Engineer: What surface of the target does the binder cover?

Analyst: The target is a universal stress protein from Lactobacillaceae, possibly just one domain of it. The binder lies across an exposed strand and the neighboring helices, where hydrophobic side chains are bordered by charged ones. All structures and binding outcomes here come from computation, not measurement.

Engineer: The target sequence is: MQVYENILAPVDGSKATEAVLDTAIQVAKRNETRLDILNVLEINQFADGYGGAVSGDVIYKMVDDIESQLREYQKKAQDAGVKDVEIHVRFGNPKTVISNEFPRDHKNGLIVIGTTGMNAVERLVVGSVTSYVTRSAVSDVLIVK

The starting minibinder, our first baseline, is: MRERRRLRIEEFLREVKEEVEKTGLNELEAIRALVEILKENGASRDDLDLFFLVAFKVFDKEDVAKVVFEFFNQ

Here is the predicted structure of the unmutated complex.
Amino acid sequence: MQVYENILAPVDGSKATEAVLDTAIQVAKRNETRLDILNVLEINQFADGYGGAVSGDVIYKMVDDIESQLREYQKKAQDAGVKDVEIHVRFGNPKTVISNEFPRDHKNGLIVIGTTGMNAVERLVVGSVTSYVTRSAVSDVLIVK
Amino acid sequence: MRERRRLRIEEFLREVKEEVEKTGLNELEAIRALVEILKENGASRDDLDLFFLVAFKVFDKEDVAKVVFEFFNQ
Repeated sequence: MQVYENILAPVDGSKATEAVLDTAIQVAKRNETRLDILNVLEINQFADGYGGAVSGDVIYKMVDDIESQLREYQKKAQDAGVKDVEIHVRFGNPKTVISNEFPRDHKNGLIVIGTTGMNAVERLVVGSVTSYVTRSAVSDVLIVK
Repeated sequence: MRERRRLRIEEFLREVKEEVEKTGLNELEAIRALVEILKENGASRDDLDLFFLVAFKVFDKEDVAKVVFEFFNQ
């Protein structure tokens, strides 16, 4: 019996992205299921205090860069043998999108998430998005160090 | 991303852009109207995210960014 269906791999382009993708690929292959690779474009922090701080040029560059990266990640997963790989961009708050909104929409049974920035003993082990998702997700969470 | 759906949306938005340019209509208002039409017709969140992604390739980036900000400030 399959343990998980529809694996969600949120990626942020950090150094942790590769480990997250590699683990998510292995899990998707083992479970013979879809892999959803998601980037959340966090622009809500510019909603009120710094209206001029985020221009169309900035947002466009974020969109263009992310689309290119997601296509590379999709190719990597497909080359590794995952038959059903979808890539997604969603505008919003990564905490609520990853923990609730996206998995509800796409029926992800497992969220594979990294601890972004973990590489020294004096630093926090878990980032704020990962901490929130672990506490609040509607799905099981696999944390990749 | 579903590439076929993305291409159809892009073709449609380019037709809208052409009409805006031909008629002198306000582009920002056209983008707002398209978002409202999508919402009124039950567009999913994925549909709206895809719309914005494609809109950045077709319309003026500042106009699209303004509508994106409006969407998140509701």

Trial 1 changes the binder by F56->M/K57->I/A65->F. In helix 3, F56 rests on target I59, Y60 and F91, and K57 forms a salt bridge with target E67. In helix 4, A65 grazes target G56 and I59. What happens?

Analyst: Predicted binding is reduced, and the variant has no reliable pose. Losing an aromatic ring, losing a salt bridge or crowding the space at position 65 could each be responsible.

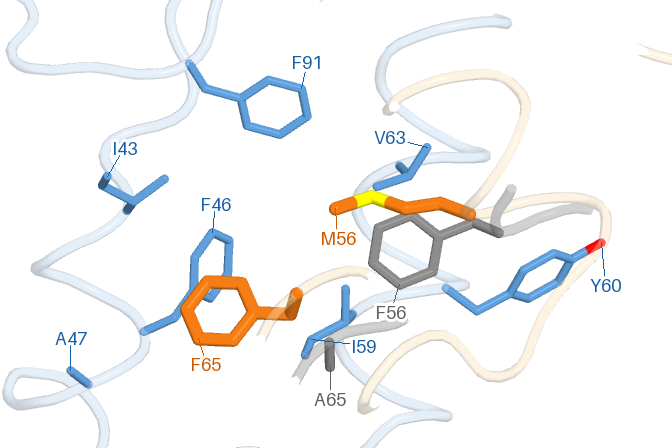
F56->M and A65->F near target I59, Y60 and F91, with old side chains gray, new ones orange and target residues blue. The close-ups each come from a single predicted structure, whose polar contacts are dashed; a bond that most other predictions lack is treated as absent in the text.

Engineer: Trial 2 is K66->Q/V68->L, in helix 4. K66 has no lasting target contact, while V68 packs against target I43 and F91.

Analyst: This design is predicted to bind more tightly and becomes the baseline. Q66 stays clear of the target, and L68 keeps valine's partners, perhaps filling the space between them better. Elsewhere, binder E3 gains a salt bridge to target R71, and binder F56 leaves target F91. Neither change can take the credit alone.

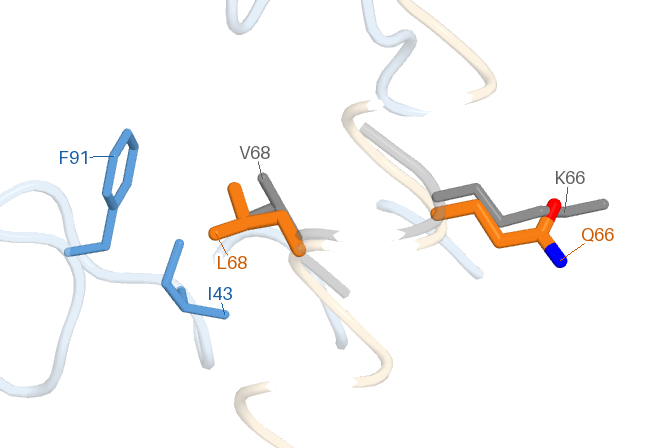
V68->L and K66->Q, with target I43 and F91.

Engineer: Trial 3 is D49->L, in helix 3. D49 packs against target R90 and F91, forms a salt bridge with R90 and hydrogen-bonds to the F91 backbone.

Analyst: The change is predicted to be very harmful, and no dependable pose emerges. Leucine is close to aspartate in size but can make neither polar interaction, which probably explains the loss.

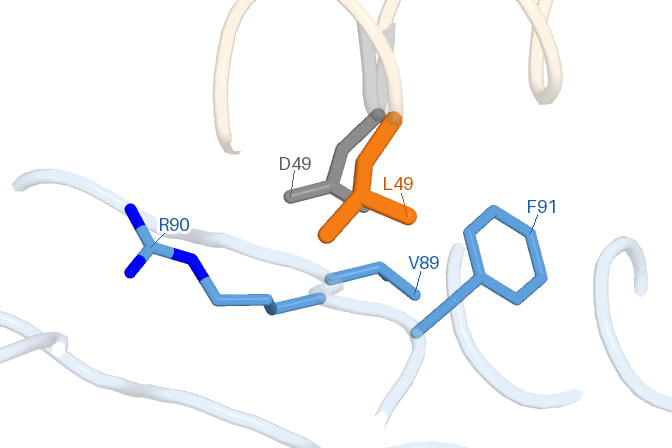
D49->L laid onto the earlier design's pose, beside target V89, R90 and F91.

Engineer: Trial 4 tries D49->V, replacing the same partner of target R90 and F91 with something shorter and branched.

Analyst: Predicted binding is again greatly reduced, with no trustworthy pose. A smaller hydrophobic group is no remedy, suggesting that the strand edge needs a polar partner.

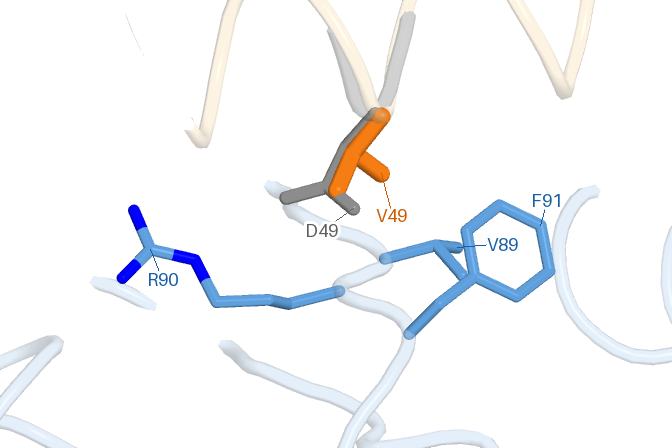
D49->V laid onto the earlier design's pose, with target V89, R90 and F91.

Engineer: Trial 5 is R45->W/D49->M. Besides that aspartate, it replaces R45 in helix 3, which lies against target R90 despite their like charges, hydrogen-bonds to the F91 backbone and forms a salt bridge with target E101.

Analyst: The pair is predicted to destabilize the complex severely. W45 packs against target E101 and hydrogen-bonds to it, while M49 touches only target F91. Both bonds to the F91 backbone are gone, and binder D46 loses its hydrogen bond to target H106. New contacts elsewhere apparently cannot replace this polar network.

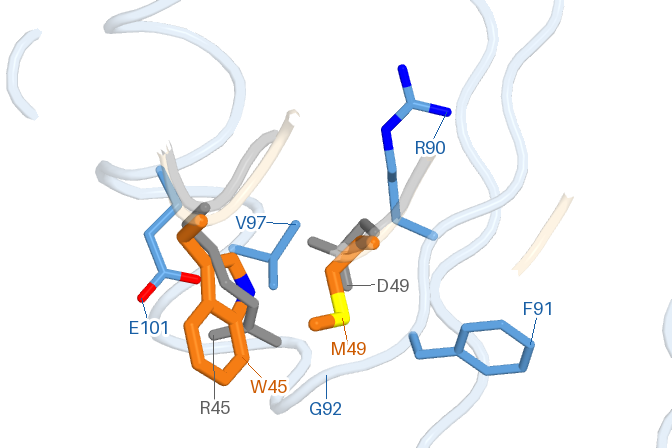
R45->W and D49->M near target R90, F91 and E101, with the old binder laid onto the new pose.

Engineer: Trial 6 is K61->F/F69->Y, in helix 4. K61 lies along target G56, D57 and Y60. F69 contacts target I43, F46, A47 and I59.

Analyst: The variant is predicted to bind far more weakly, and its placement is uncertain. Phenylalanine removes a positive charge near target D57, and tyrosine may push a hydroxyl into a hydrophobic patch. Either could be costly.

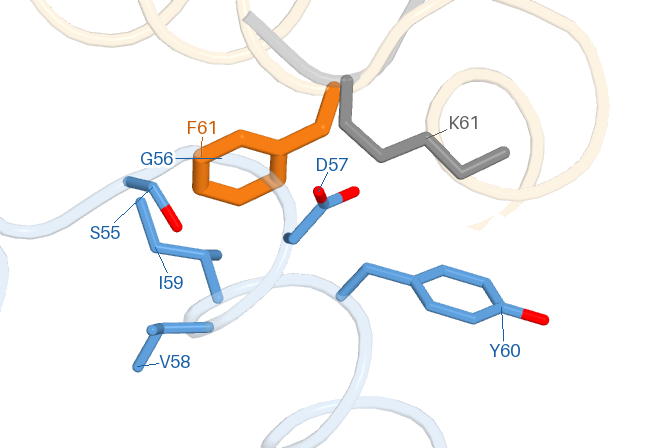
K61->F laid onto the earlier design's pose, near target G56, D57 and Y60.

Engineer: Trial 7 is K57->M alone. The lysine pairs with target E67 but also sits near the positive target R71.

Analyst: That is predicted to be harmful. M57 packs against target Y60, but the salt bridge seems to be worth more than this contact and the relief from repulsion.

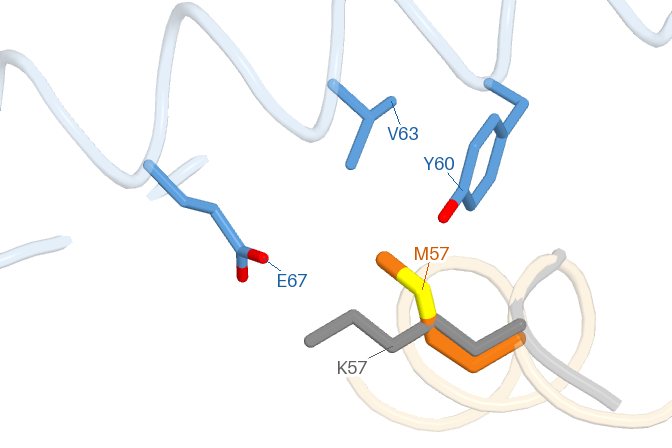
K57->M with target Y60, V63 and E67.

Engineer: Trial 8 reverses a charge in helix 1 with R6->E. R6 also forms a salt bridge with target E67 and lies close to target R71.

Analyst: Predicted binding is reduced. E6 puts a negative charge beside target E67, a likely source of repulsion. Binder R2 picks up a salt bridge to E67, but binder K57 loses its own, and binder E3 no longer pairs with target R71.

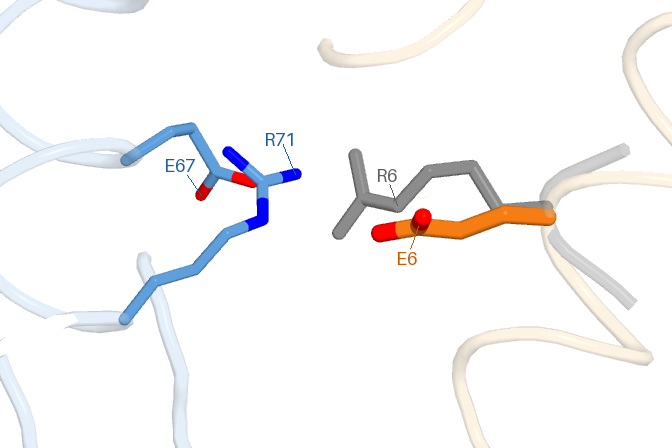
R6->E with target E67 and R71.

Engineer: Trial 9 is E3->D, shortening the helix 1 glutamate that pairs with target R71.

Analyst: It is predicted to be harmless, with no clear gain, so the baseline keeps E3. D3 makes no steady target contact, which suggests that this peripheral salt bridge contributes little.

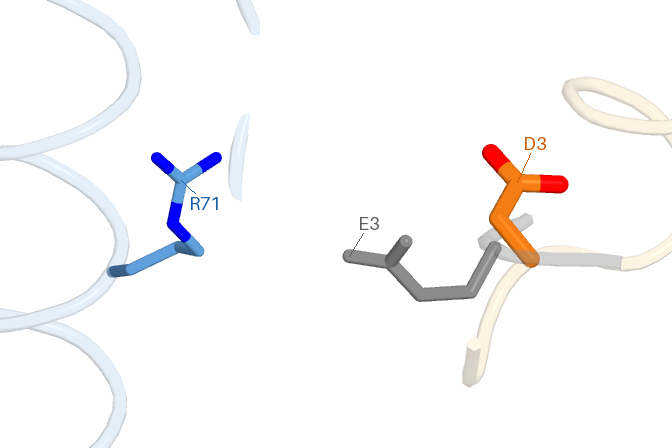
E3->D with target R71.

Engineer: Trial 10 is F72->V, in helix 4. In the current baseline, F72 packs only against target F91.

Analyst: The change is predicted to stabilize the complex and is carried forward. V72 touches both target I43 and F91, and binder N73 gains a hydrogen bond to target N44. The smaller side chain may let the end of the helix settle closer.

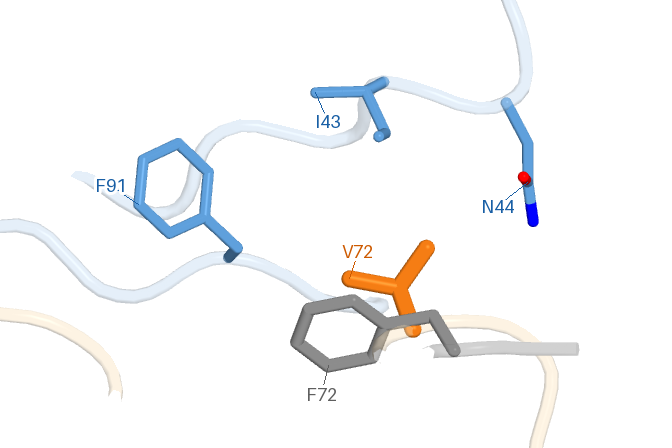
F72->V with target I43, N44 and F91.

Engineer: Trial 11 is F69->L/V72->L. F69 now covers target I43, A47 and V54, while V72 meets target I43 and F91.

Analyst: This version is predicted to bind more weakly. L69 retains only target I43. L72 keeps valine's partners, but binder N73 loses its bond to target N44. Reduced coverage at 69 and renewed bulk at 72 are both plausible causes.

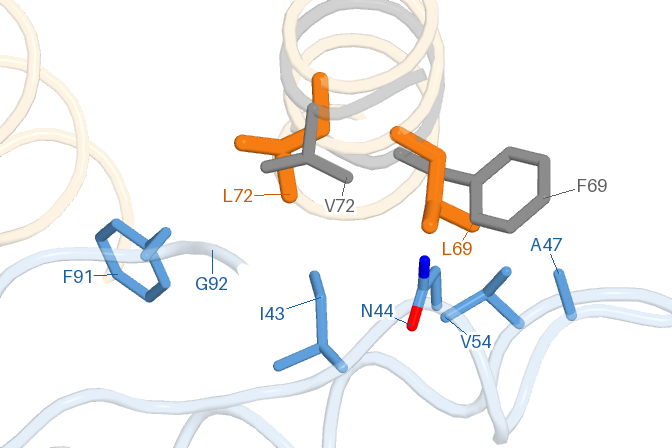
F69->L and V72->L with target I43, N44, A47, V54 and F91.

Engineer: Trial 12 is D49->N/E62->K. D49 still engages target R90 and F91. E62, in helix 4, touches target S55 and hydrogen-bonds to the G56 backbone, close to the negative target D57.

Analyst: Predicted binding is sharply reduced. N49 hydrogen-bonds to the backbone of target V89 and F91 but cannot form the salt bridge, and binder R45 loses its contacts with R90 and F91. K62 merely brushes target G56. Aspartate's charge may hold the two arginines together, though the lost hydrogen bond at 62 could matter too.

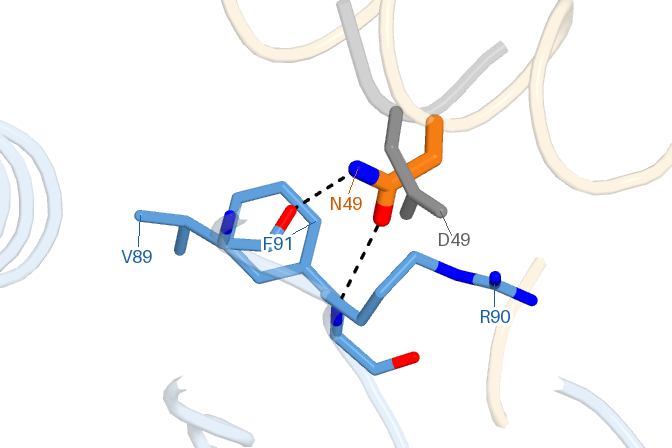
D49->N with target V89, R90 and F91.

Engineer: Trial 13 is L53->V/K61->R/E62->D. L53, in helix 3, packs against target V63, V89 and F91. K61 touches target G56 and Y60, and E62 bonds to the G56 backbone near D57.

Analyst: Together they are predicted to be helpful, and all three enter the baseline. V53 keeps leucine's partners and adds target E67. R61 forms a salt bridge with target D57, while D62 preserves the backbone bond without sitting so near that negative charge. Better charge matching is a reasonable explanation, but the contributions cannot be separated.

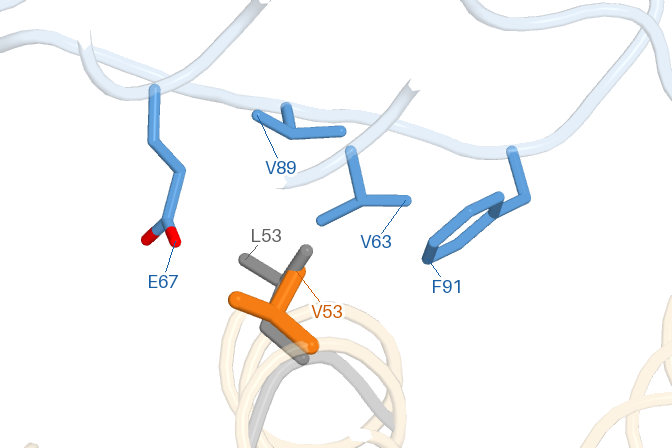
L53->V with target V63, E67, V89 and F91.

Engineer: Trial 14 is R45->K, which keeps the charge. At this point R45 lies against target R90 and hydrogen-bonds to the F91 backbone.

Analyst: The lysine variant is predicted to bind much more weakly. K45 makes the same contacts, so they do not explain the result. Arginine's flat guanidinium group may stack and share hydrogen bonds in ways lysine cannot.

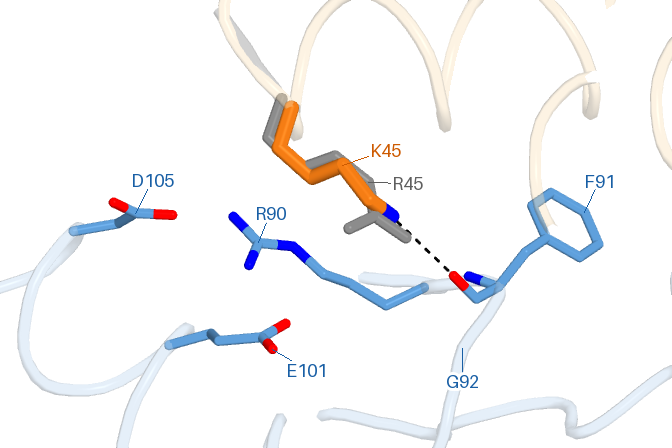
R45->K with target R90, F91, G92, E101 and D105.

Engineer: Trial 15 is A65->T, at the position that only skims target G56 and I59.

Analyst: Predicted binding is essentially unchanged, and the baseline keeps alanine. T65 lightly touches the same residues plus target V54. There seems to be room for a little more bulk, but no reward for it.

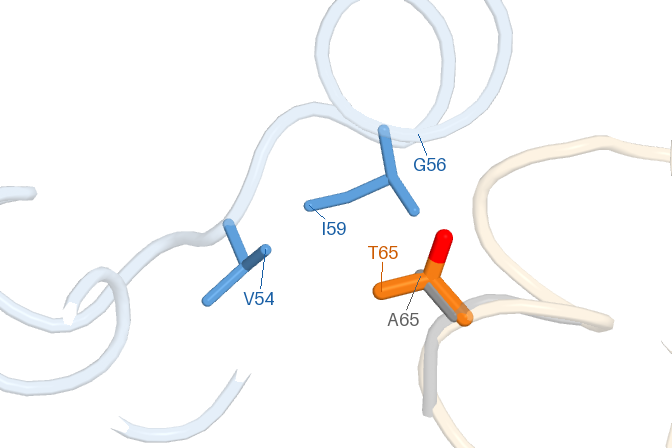
A65->T with target V54, G56 and I59.

Engineer: Trial 16 is R6->A/I37->R. R6 pairs with target E67 near R71, while I37, in helix 2, has no steady target contact.

Analyst: Predicted binding is improved, making this the baseline. Neither new residue holds a contact with the target, but binder R2 now pairs with target E67 and packs against target I87. Alanine may allow that handover without the repulsion glutamate brought, although R37 could contribute indirectly.

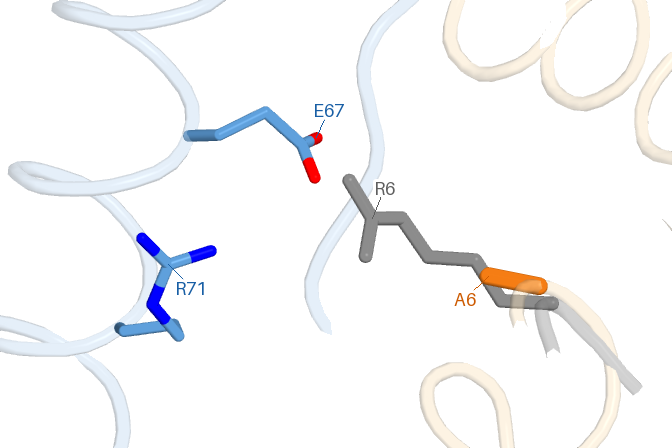
R6->A with target E67 and R71.

Engineer: Trial 17 is R61->F/F69->L. R61 lies along target G56 and Y60 and forms a salt bridge with D57. F69 packs against target I43 and A47.

Analyst: These changes are predicted to destabilize the complex greatly. F61 contacts target V54, S55, G56 and I59 instead, and L69 trades target A47 for N44. The salt bridge disappears, as does binder D62's backbone bond, so this end probably loses its polar anchoring. Neither change is isolated.

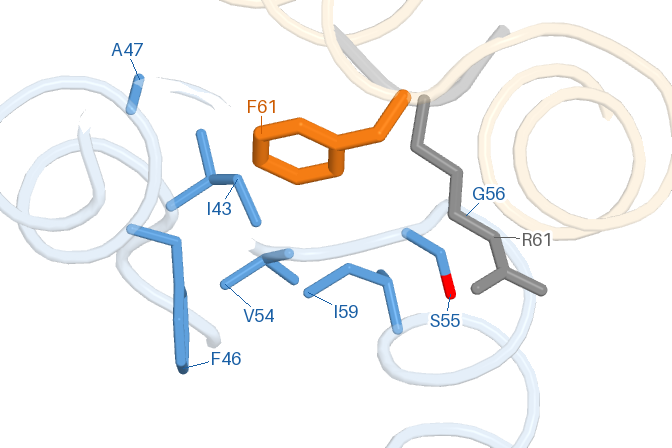
R61->F near target V54, S55, G56 and I59, with the old binder laid onto the new pose.

Engineer: Which design is best overall?

Analyst: The one from trial 16, carrying R6->A/I37->R/L53->V/K61->R/E62->D/K66->Q/V68->L/F72->V. It is predicted to bind far more tightly than the start, with a confidently modelled interface.

Its sequence is: MRERRALRIEEFLREVKEEVEKTGLNELEAIRALVERLKENGASRDDLDLFFVVAFKVFDRDDVAQVLFEFVNQ

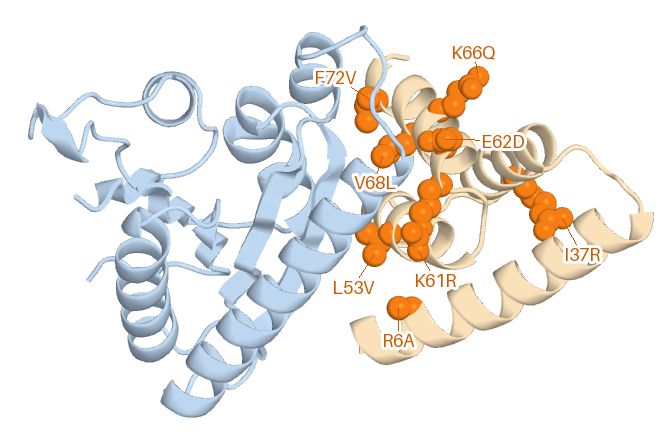
The whole final complex, with the target pale blue, the binder pale orange and side chains that differ from the start as orange spheres.

Engineer: So what does this target want from a binder?

Analyst: The predictions favor a precise polar match at target R90 and the F91 backbone: aspartate at binder position 49 and arginine at 45, with D46 alongside. Hydrophobic residues at 49 and even lysine at 45 are predicted to be very harmful.

Around target F91, I43 and V63, they favor fitted hydrophobic packing from binder F52, V53, L68 and V72, with valine preferred to phenylalanine at 72. Binder F56 and F69 cover the neighboring helices, and every variant replacing either is predicted to bind more weakly, though always with other changes present.

At the edges, they favor a positive residue at binder 61 near target D57, an acidic hydrogen-bond acceptor at 62 for the target G56 backbone, and positive charge near target E67, supplied in the best design by R2. They argue against glutamate at binder position 6, and against trading the charges at 57 or 61 for hydrophobic contact.